# Reading a minibinder interface on an SCP domain, swap by swap

The surface covered by this 69-residue minibinder lay on an SCP domain-containing protein from Alphaproteobacteria. It comprised a stretch of β-strand and the neighbouring loops and helices, with exposed aromatic rings among charged and polar side chains.

Target sequence: MTPPQDSRPSASVEVRLLDAHNAERRRVGAPPLVWSADLEVEARVWARELMATRRFAHDPRPHGHGENLWTGWGDRVWTPEEMVEDWTRQRTDYRPGVFPNVSRTGNWTAVGHYTQLIWSGTTHVGCAIEAREGQQLLACRYSPPGNVDGRRP

Starting binder: MKERVFRKFRELGGSTLEVTATFDDDGRMTAYVLFSAAGRKKPAVDFEELLKAARELMEEIEEEYREFR

Here is the predicted structure of the unmutated complex.
Amino acid sequence: MTPPQDSRPSASVEVRLLDAHNAERRRVGAPPLVWSADLEVEARVWARELMATRRFAHDPRPHGHGENLWTGWGDRVWTPEEMVEDWTRQRTDYRPGVFPNVSRTGNWTAVGHYTQLIWSGTTHVGCAIEAREGQQLLACRYSPPGNVDGRRP
Amino acid sequence: MKERVFRKFRELGGSTLEVTATFDDDGRMTAYVLFSAAGRKKPAVDFEELLKAARELMEEIEEEYREFR
């Protein structure tokens, strides 16, 4: 027996991250992502590495997967939805086109989190949030990777 | 009294660092620092570099707060 939707406990971090991705993908007509436990493990390993070494950098060996990163710190706790919204608000500079010509200002790095998030060829996502000493760090991995030169998001 | 909100931005490593600070009626500051990187061959940014830049922005905000008061 499944519990009623409106009486369920609060959604897990994973469900909230997936739903935030899929809300924007639905808005733009992209197929929904499916959660991948394997990508989640990859993301958690890298997020923990970044926290342990006090670095913020993309994994140099991402196993051919895409990656979005987010970090913040201060006297507050960010929700999964707030973290993903920092990526989706990049849509204001997004111009549909052939990657990397997808920014109205000519700089794809201004929209690169967004284009990965909505990338129609990407089918799976896995993410992890790590927190330490007032810092939160989100890593997401995507398969197949987005942001491929010569392809459309 | 009213809360005052200040926001400043800095380009760092091809991405944008954002600091948001709120001051309460007693002048106490609460600040949040955000930084994001999009996946591709971008230079790494050390956390110490992030912290230094964030501290510089917070100092700028504190100066603006004193002038605003």
């Amino acid at each position: 027996m499944t519990p009623p939707q409106d009486s369920r406990p609060s959604a897990s971090v994973e469900v909230r991250l997936l739903d935030a991705h899929n809300a924007e993908r639905r808005r733009v007509g992209a197929p929904p992502l499916v959660w991948s436990a394997d990508l989640e493990v990859e993301a958690r390993v890298w997020a923990r590495e970044l926290m342990a070494t006090r670095r913020f950098a993309h994994d140099p060996r991402p196993h051919g997967h895409g990656e979005n990163l987010w970090t913040g710190w201060g006297d507050r706790v960010w929700t999964p939805e707030e973290m993903v919204e920092d990526w989706t608000r990049q849509r204001t500079d997004y111009r549909p086109g052939v990657f990397p010509n997808v920014s109205r200002t000519g700089n794809w790095t201004a929209v690169g989190h967004y284009t990965q998030l909505i990338w129609s060829g990407t089918t799976h996502v896995g993410c992890a949030i790590e927190a330490r000493e007032g810092q939160q760090l989100l890593a997401c991995r995507y398969s197949p990777p987005g942001n491929v030169d010569g392809r459309r998001p | 009294m009213k809360e005052r909100v200040f926001r400043k931005f800095r380009e760092l490593g091809g991405s944008t660092l954002e600091v948001t600070a709120t001051f309460d009626d007693d002048g106490r500051m609460t600040a949040y620092v955000l930084f994001s990187a999009a996946g591709r061959k971008k230079p790494a940014v050390d956390f110490e570099e992030l912290l230094k830049a964030a501290r510089e922005l917070m100092e700028e905000i504190e100066e603006e707060y004193r002038e605003f008061r």

All structures and outcomes here were computed rather than measured, so every statement about binding is a prediction from a modelled interface. Each mutant was compared with the template, meaning the best design up to that point. Below, residues numbered 54 or higher are the target's, and lower numbers are the binder's unless marked otherwise.

## 1. P43A

Introduced into the binder, P43A gave a lower predicted affinity. Neither the starting design nor this loop mutant could be placed reliably on the target, so the comparison was uncertain and no contacts could explain it. The template kept its proline.

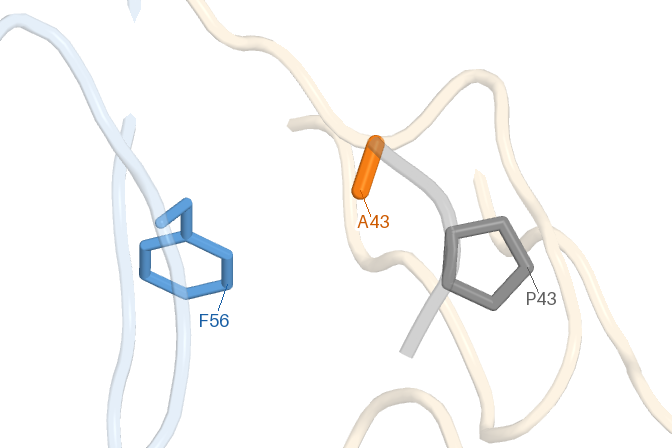
P43A near target F56, with the old binder laid onto the new pose; close-ups show the old side chain in gray, the new one in orange and target residues in blue. Only one of the repeated predictions is pictured each time, with dashes for its possible hydrogen bonds; only those that persist from model to model count as bonds in the text.

## 2. Y32F, L34K and V45W

With Y32F, L34K and V45W in place, the template was outperformed in predicted binding. A credible pose now emerged. On the binder's third strand, F32 rested against target R76 and W78, while K34 lay along W70 and W78 and formed a salt bridge with D86, despite the nearby positive R89. Loop residue W45 met F56 through packing and a backbone hydrogen bond. No swap could be credited alone, and all three were carried forward.

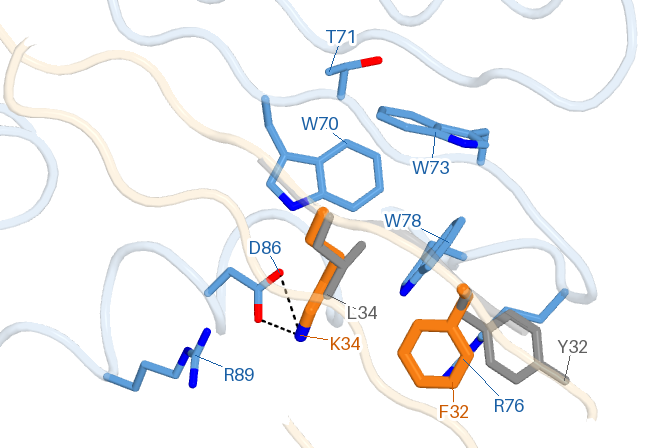
L34K and Y32F with target W70, R76, W78, D86 and R89.

## 3. F32Y and A37L

The predicted effect of F32Y with A37L was stronger binding. Y32 added target G74 to its neighbours R76 and W78. Farther along the strand, A37 had packed only against F56, whereas L37 also reached A57, H58 and L69, plausibly filling the space better. That came with the loss of some backbone hydrogen bonding at 37 and some packing by A38 and W45. This mutant became the template.

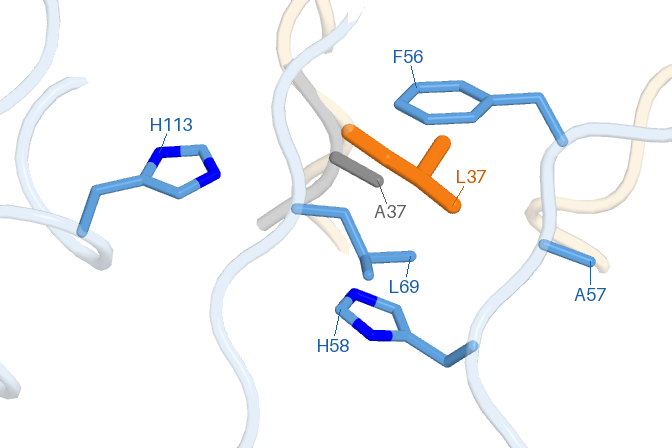
A37L among target F56, A57, H58, L69 and H113.

## 4. F35M

Bottom line on F35M: improved predicted binding. Both side chains packed against target F56, and both backbones paired with T71, while binder L50 lost touch with W73. Flexible methionine may have fitted more comfortably than a rigid ring, but the contacts did not explain the gain. M35 was retained.

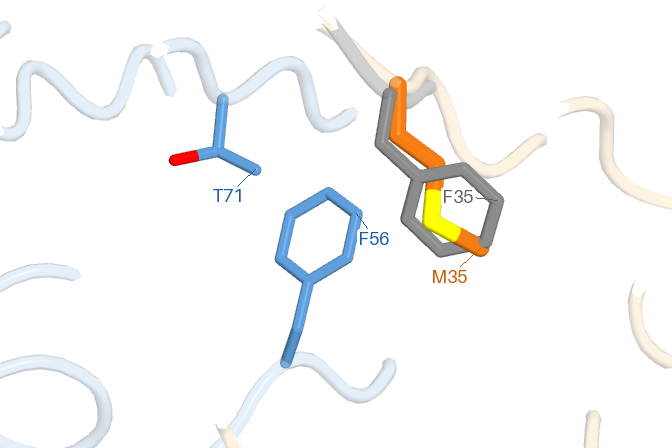
F35M beside target F56 and T71.

## 5. V33P, L37I and G39N

Together, V33P, L37I and G39N gave a much lower predicted affinity. P33 kept valine's contacts with target W73, and loop residue N39 gained contacts with H58, G66 and E67. However, I37 no longer packed against L69, and T30 and A31 came away from D75. Proline may have distorted the strand, though the swaps could not be separated. None was kept.

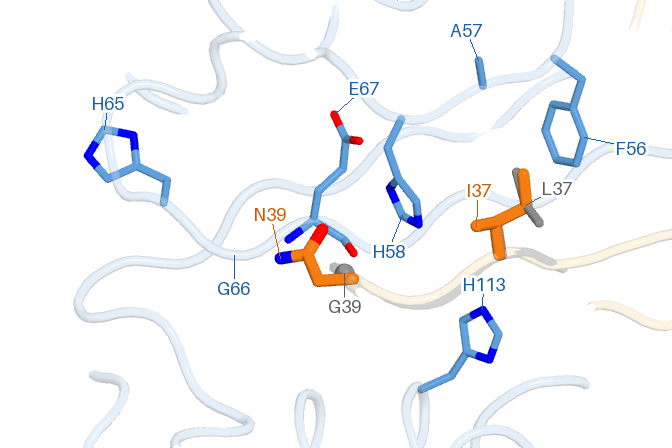
L37I and G39N with target F56, A57, H58, G66, E67 and H113.

## 6. A31F, M35R and F47I

Against a mutant carrying A31F, M35R and F47I, the template was predicted to be by far the better binder. No reliable pose remained. In the template, the backbone of A31 had bonded to target D75, M35 had covered F56, and helix residue F47 had packed against R54, W73 and Q135. Any of the swaps could have been responsible, and all were dropped.

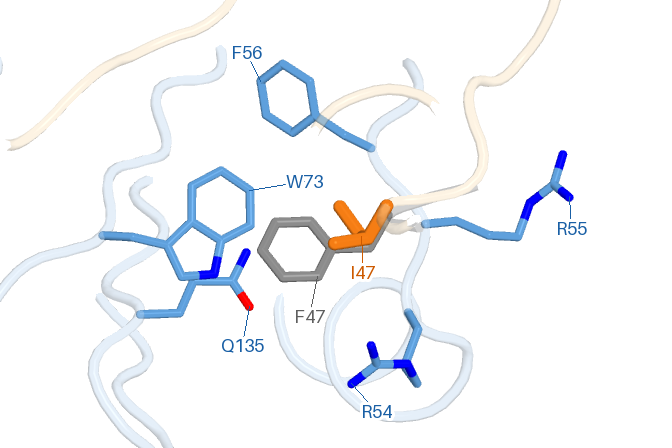
F47I near target R54, R55, F56, W73 and Q135.

## 7. A31L, A38E and A44M

The predicted effect of A31L, A38E and A44M was much weaker binding. L31 preserved the backbone bonds to target D75. Where the two loop alanines had only grazed the surface, E38 packed against T109 and H113 and bonded to H58 through its backbone, and M44 reached R55 and A57. These added contacts did not account for the decline. The template stood.

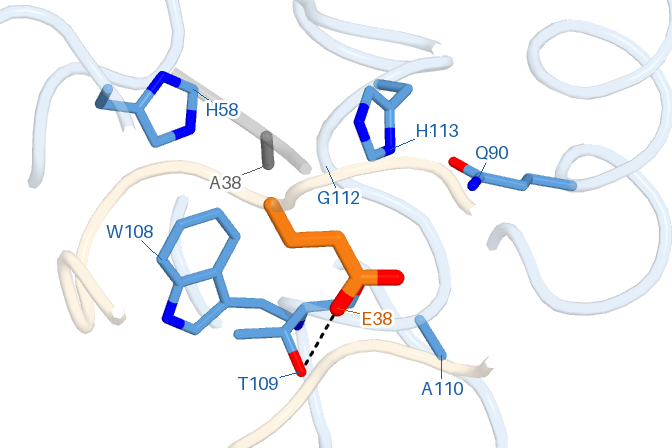
A38E with target H58, T109 and H113.

## 8. A38P

Bottom line on A38P: far poorer predicted binding. Proline went beyond alanine's glancing contacts, packing against target T109 and H113 with a backbone bond to H58, but K34 lost its packing against W78. Stiffening this loop may have shifted the adjoining strand in this template. The swap was set aside.

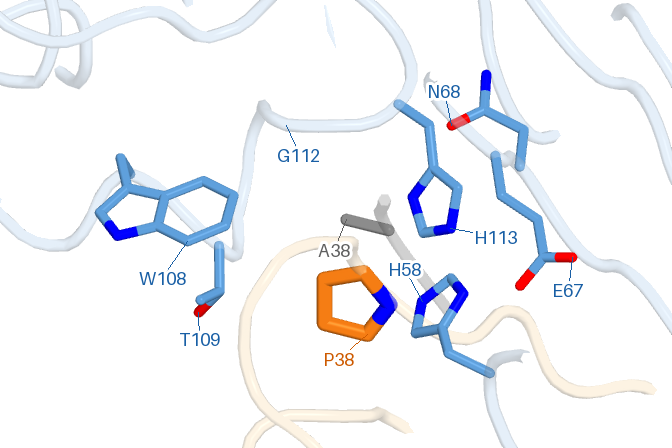
A38P with target H58, T109, G112 and H113.

## 9. K34Q, F47L and L50M

Introduced together, K34Q, F47L and L50M sharply reduced predicted affinity. The model no longer settled on a pose. The mutant lacked both the charge that had paired with target D86 and the ring that had lain against R54, W73 and Q135, and it also altered a helix contact with F56. With the causes entangled, the template was left unchanged.

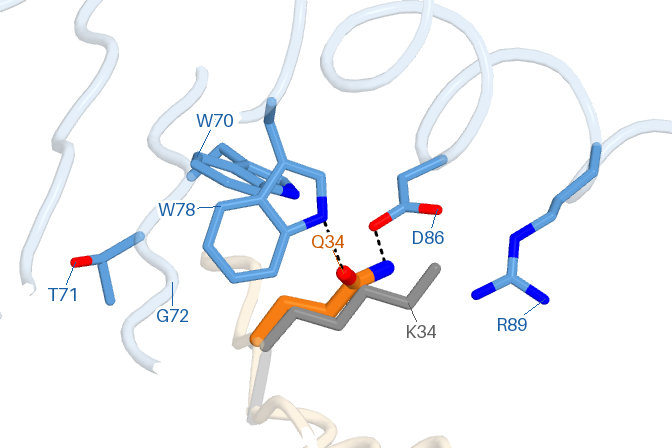
K34Q near target W70, W78, D86 and R89.

## 10. K34Y

K34Y left the template as much the better predicted binder. Tyrosine still touched target W70 and D86 and hydrogen-bonded to R89, but gave up the salt bridge and the W78 packing. T30 and A31 also lost D75, and binder R7 came close to the like-charged R89. This single swap suggested that the site suited lysine's slim hydrocarbon chain and positive tip, so K34 stayed.

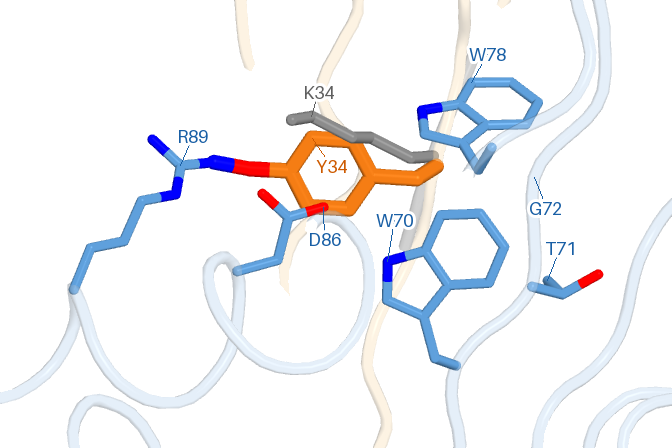
K34Y with target W70, W78, D86 and R89.

## 11. A38K and F47Q

The computed effect of A38K with F47Q was far weaker binding. K38 gained packing against target T109 and H113, while Q47 held R54 and W73 but lost Q135. Elsewhere, G14 lost its bond to T109, the strand's grip on D75 loosened, and R7 approached R89. A polar amide was perhaps a poor substitute for the ring, although K38 could also have contributed. Both were discarded.

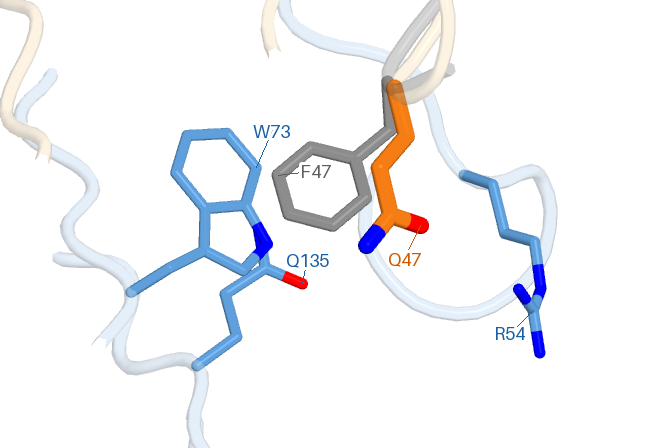
F47Q with target R54, W73 and Q135.

## 12. Y32F and F47M

Bottom line on Y32F with F47M: poorer predicted binding. Without its hydroxyl, residue 32 lost target G74. M47 kept all of phenylalanine's partners, and binder L50 regained W73. This decline was milder than with the other mutants at 47, possibly because methionine preserved the nonpolar packing. Y32 and F47 remained.

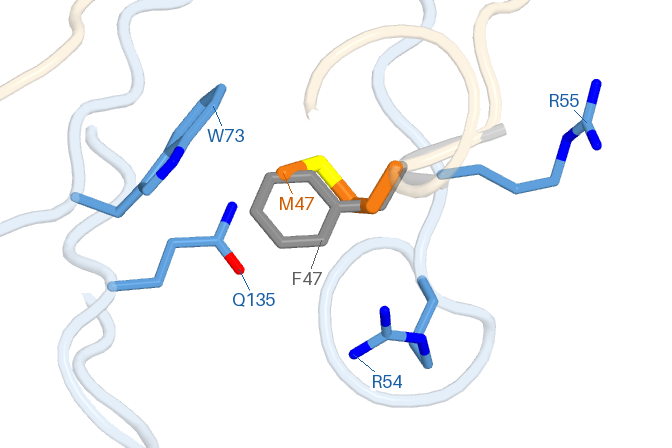
F47M with target R54, R55, W73 and Q135.

## 13. G14I and A31Y

In combination, G14I and A31Y gave a greatly compromised predicted affinity. The loop glycine's backbone bond to target T109 gave way to a marginal contact. Y31 bonded to D75 just as alanine had, while Y32 lost G74 and K34 lost W78. Extra bulk at either site may have nudged the strand out of position. Neither swap was kept.

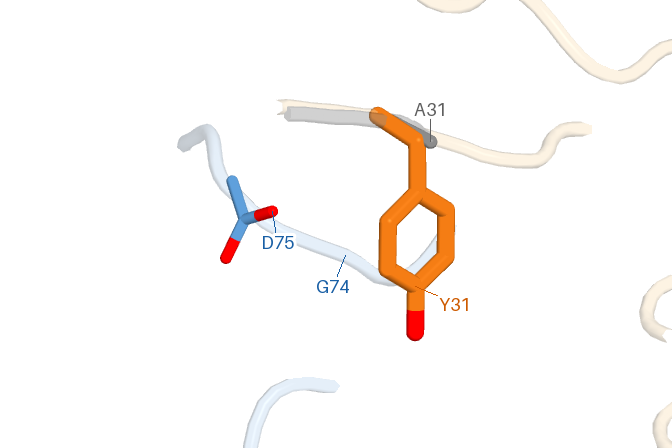
A31Y beside target G74 and D75.

## 14. P43A and L51F

With P43A and L51F, the template was surpassed in predicted binding. A43 brushed target F56, A57 and H58, where proline had made no lasting contact. In the helix, F51 extended leucine's packing against W73 to Q135. F47 traded W73 for R55, F56 and the target's M51, suggesting that the two rings shared out this patch. The pair was carried forward.

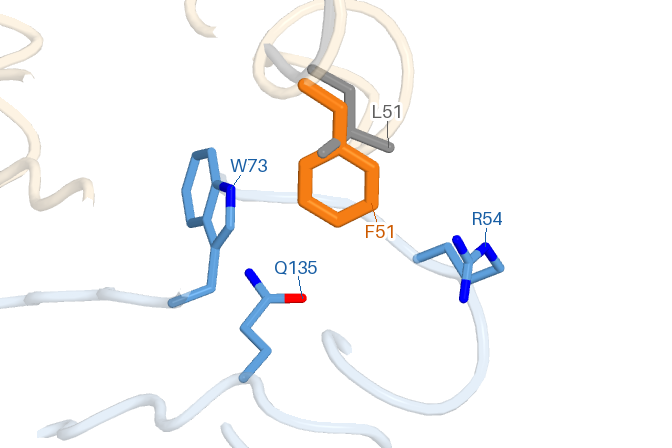
L51F with target R54, W73 and Q135.

## 15. E18P, M29I and F51L

The expected effect of E18P, M29I and F51L was a large loss of binding. Returning to leucine cost the contact with target Q135. Y32 also lost G74 and L50 lost F56, although W45 regained it. Positions 18 and 29 had little contact before or after, but proline in the binder's second strand could have disturbed its sheet, so F51L could not take all the blame. The template was retained.

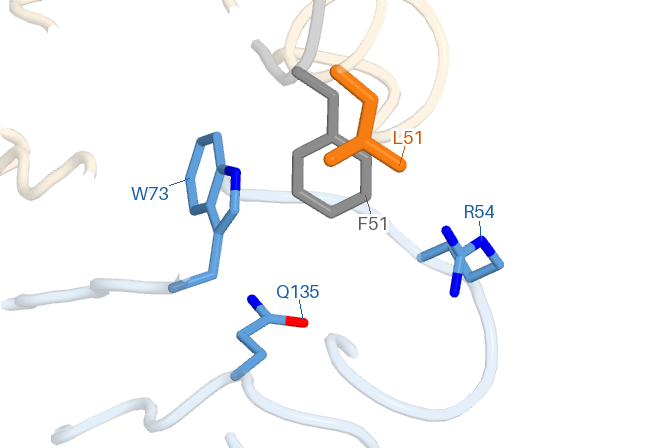
F51L with target R54, W73 and Q135.

## 16. K34E and M35K

Bottom line on K34E with M35K: much poorer predicted binding. E34 still lay against target W70 and W78, even hydrogen-bonding to W70, but now faced D86 with a like charge, as did binder E18. K35 kept methionine's contacts, and S36 gained a bond to D86. Replacing a salt bridge with repulsion was the most plausible cause. Both swaps were dropped.

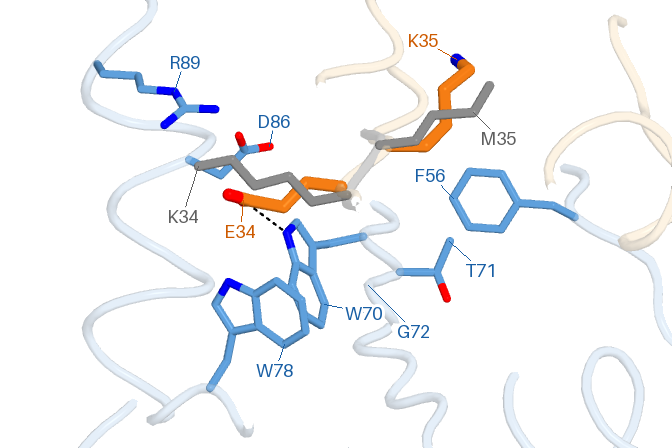
K34E and M35K with target F56, W70, T71, W78 and D86.

## 17. Y32E, S36W and K41Q

Introduced as a set, Y32E, S36W and K41Q lowered predicted affinity steeply. E32 formed a salt bridge with target R76 but lost G74. W36 gained packing against D86 while forfeiting serine's hydrogen bond to W87, and Q41 reached T109. T30 and A31 lost D75, perhaps because the bulky tryptophan displaced the strand. The template did not change.

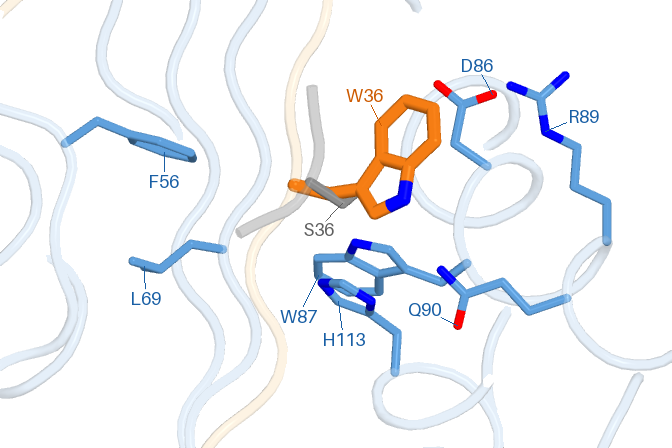
S36W among target D86, W87, R89 and H113.

## 18. A38P, G39N and L50M

With A38P, G39N and L50M added, the template was outperformed in predicted binding. P38 extended alanine's packing from target T109 to G112 and H113. G39 had bonded only to H58, whereas N39 hydrogen-bonded with E67, N68, Q116, G146 and N147. R40 gained N147, and M50 kept leucine's partners, F56 and W73.

Each swap had appeared earlier in a losing mutant. Here proline may have shaped the loop so that asparagine could use its amide as both donor and acceptor, though the template had changed too. All three were kept.

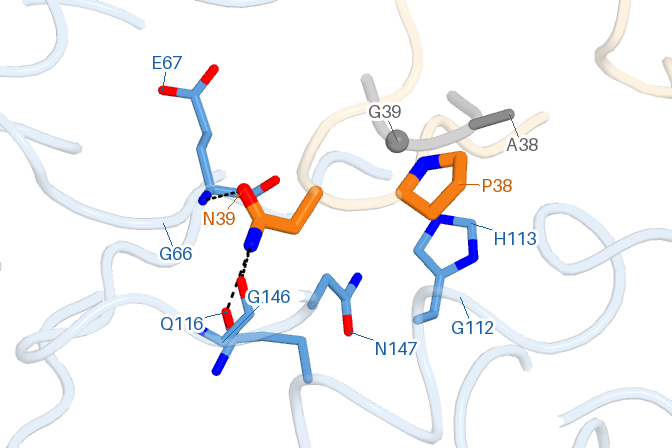
G39N and A38P with target E67, G112, H113, Q116, G146 and N147.

## 19. A31L and D46F

The predicted effect of A31L with D46F was much weaker binding. L31 lost the backbone bonds to target D75, and F46 gave up aspartate's light contact with R54 and R55, perhaps along with some electrostatic attraction. F47 also lost F56, and F51 lost Q135. Neither new side chain found a steady partner, and neither was kept.

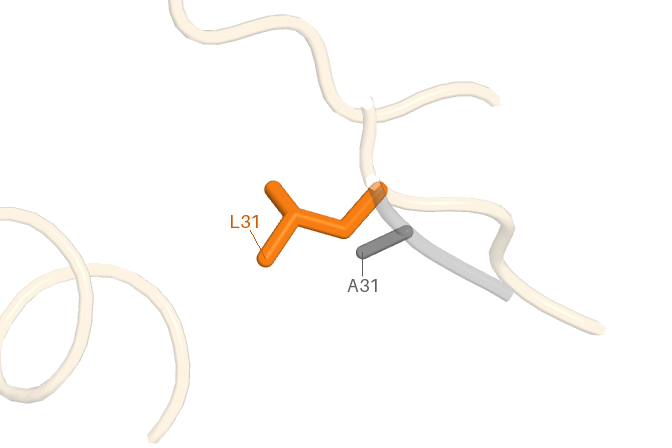
A31L with the old binder laid onto the new pose and no target residue close enough to be drawn.

## What the predictions favored

The best design was mutant 18, which had a confidently modelled interface and far better predicted binding than the start.

Final binder: MKERVFRKFRELGGSTLEVTATFDDDGRMTAYVKMSLPNRKKAAWDFEEMFKAARELMEEIEEEYREFR

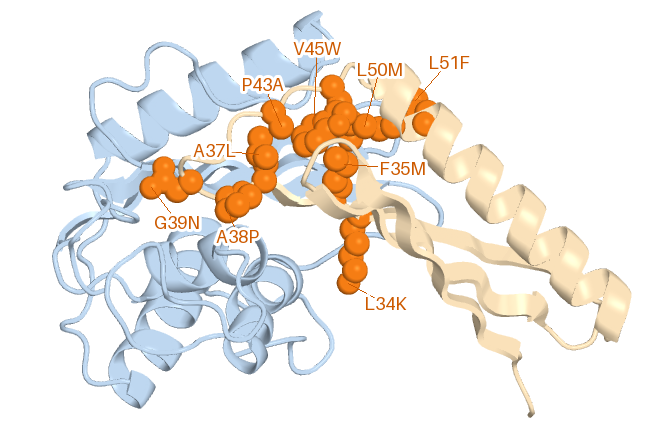
The final complex, with the target in pale blue, the binder in pale orange and side chains that differ from the start as orange spheres.

The predictions favored a binder strand whose backbone paired with the target at D75, W73, T71 and L69, through positions 31, 33, 35 and 37. Along it, they favored tyrosine at 32 against R76 and W78, methionine at 35 on F56, and leucine at 37 reaching L69. Position 34 called for lysine, lying across the tryptophans to meet D86.

In the following loop, the preference was for proline at 38 together with a hydrogen-bonding asparagine at 39. Beyond that, it was for large nonpolar side chains: W45, F47 and M50 around target F56, with F51 on W73 and Q135. Peripheral salt bridges joined binder E18, R40 and E48 to target R89, D149 and R54, respectively, though their value was not tested in isolation.

The predictions argued against replacing K34 or F47, enlarging A31, or adding proline at 38 alone, although only K34Y and A38P were isolated among these. New local contacts often accompanied weaker predicted binding, particularly when the strand lost its hold on target D75.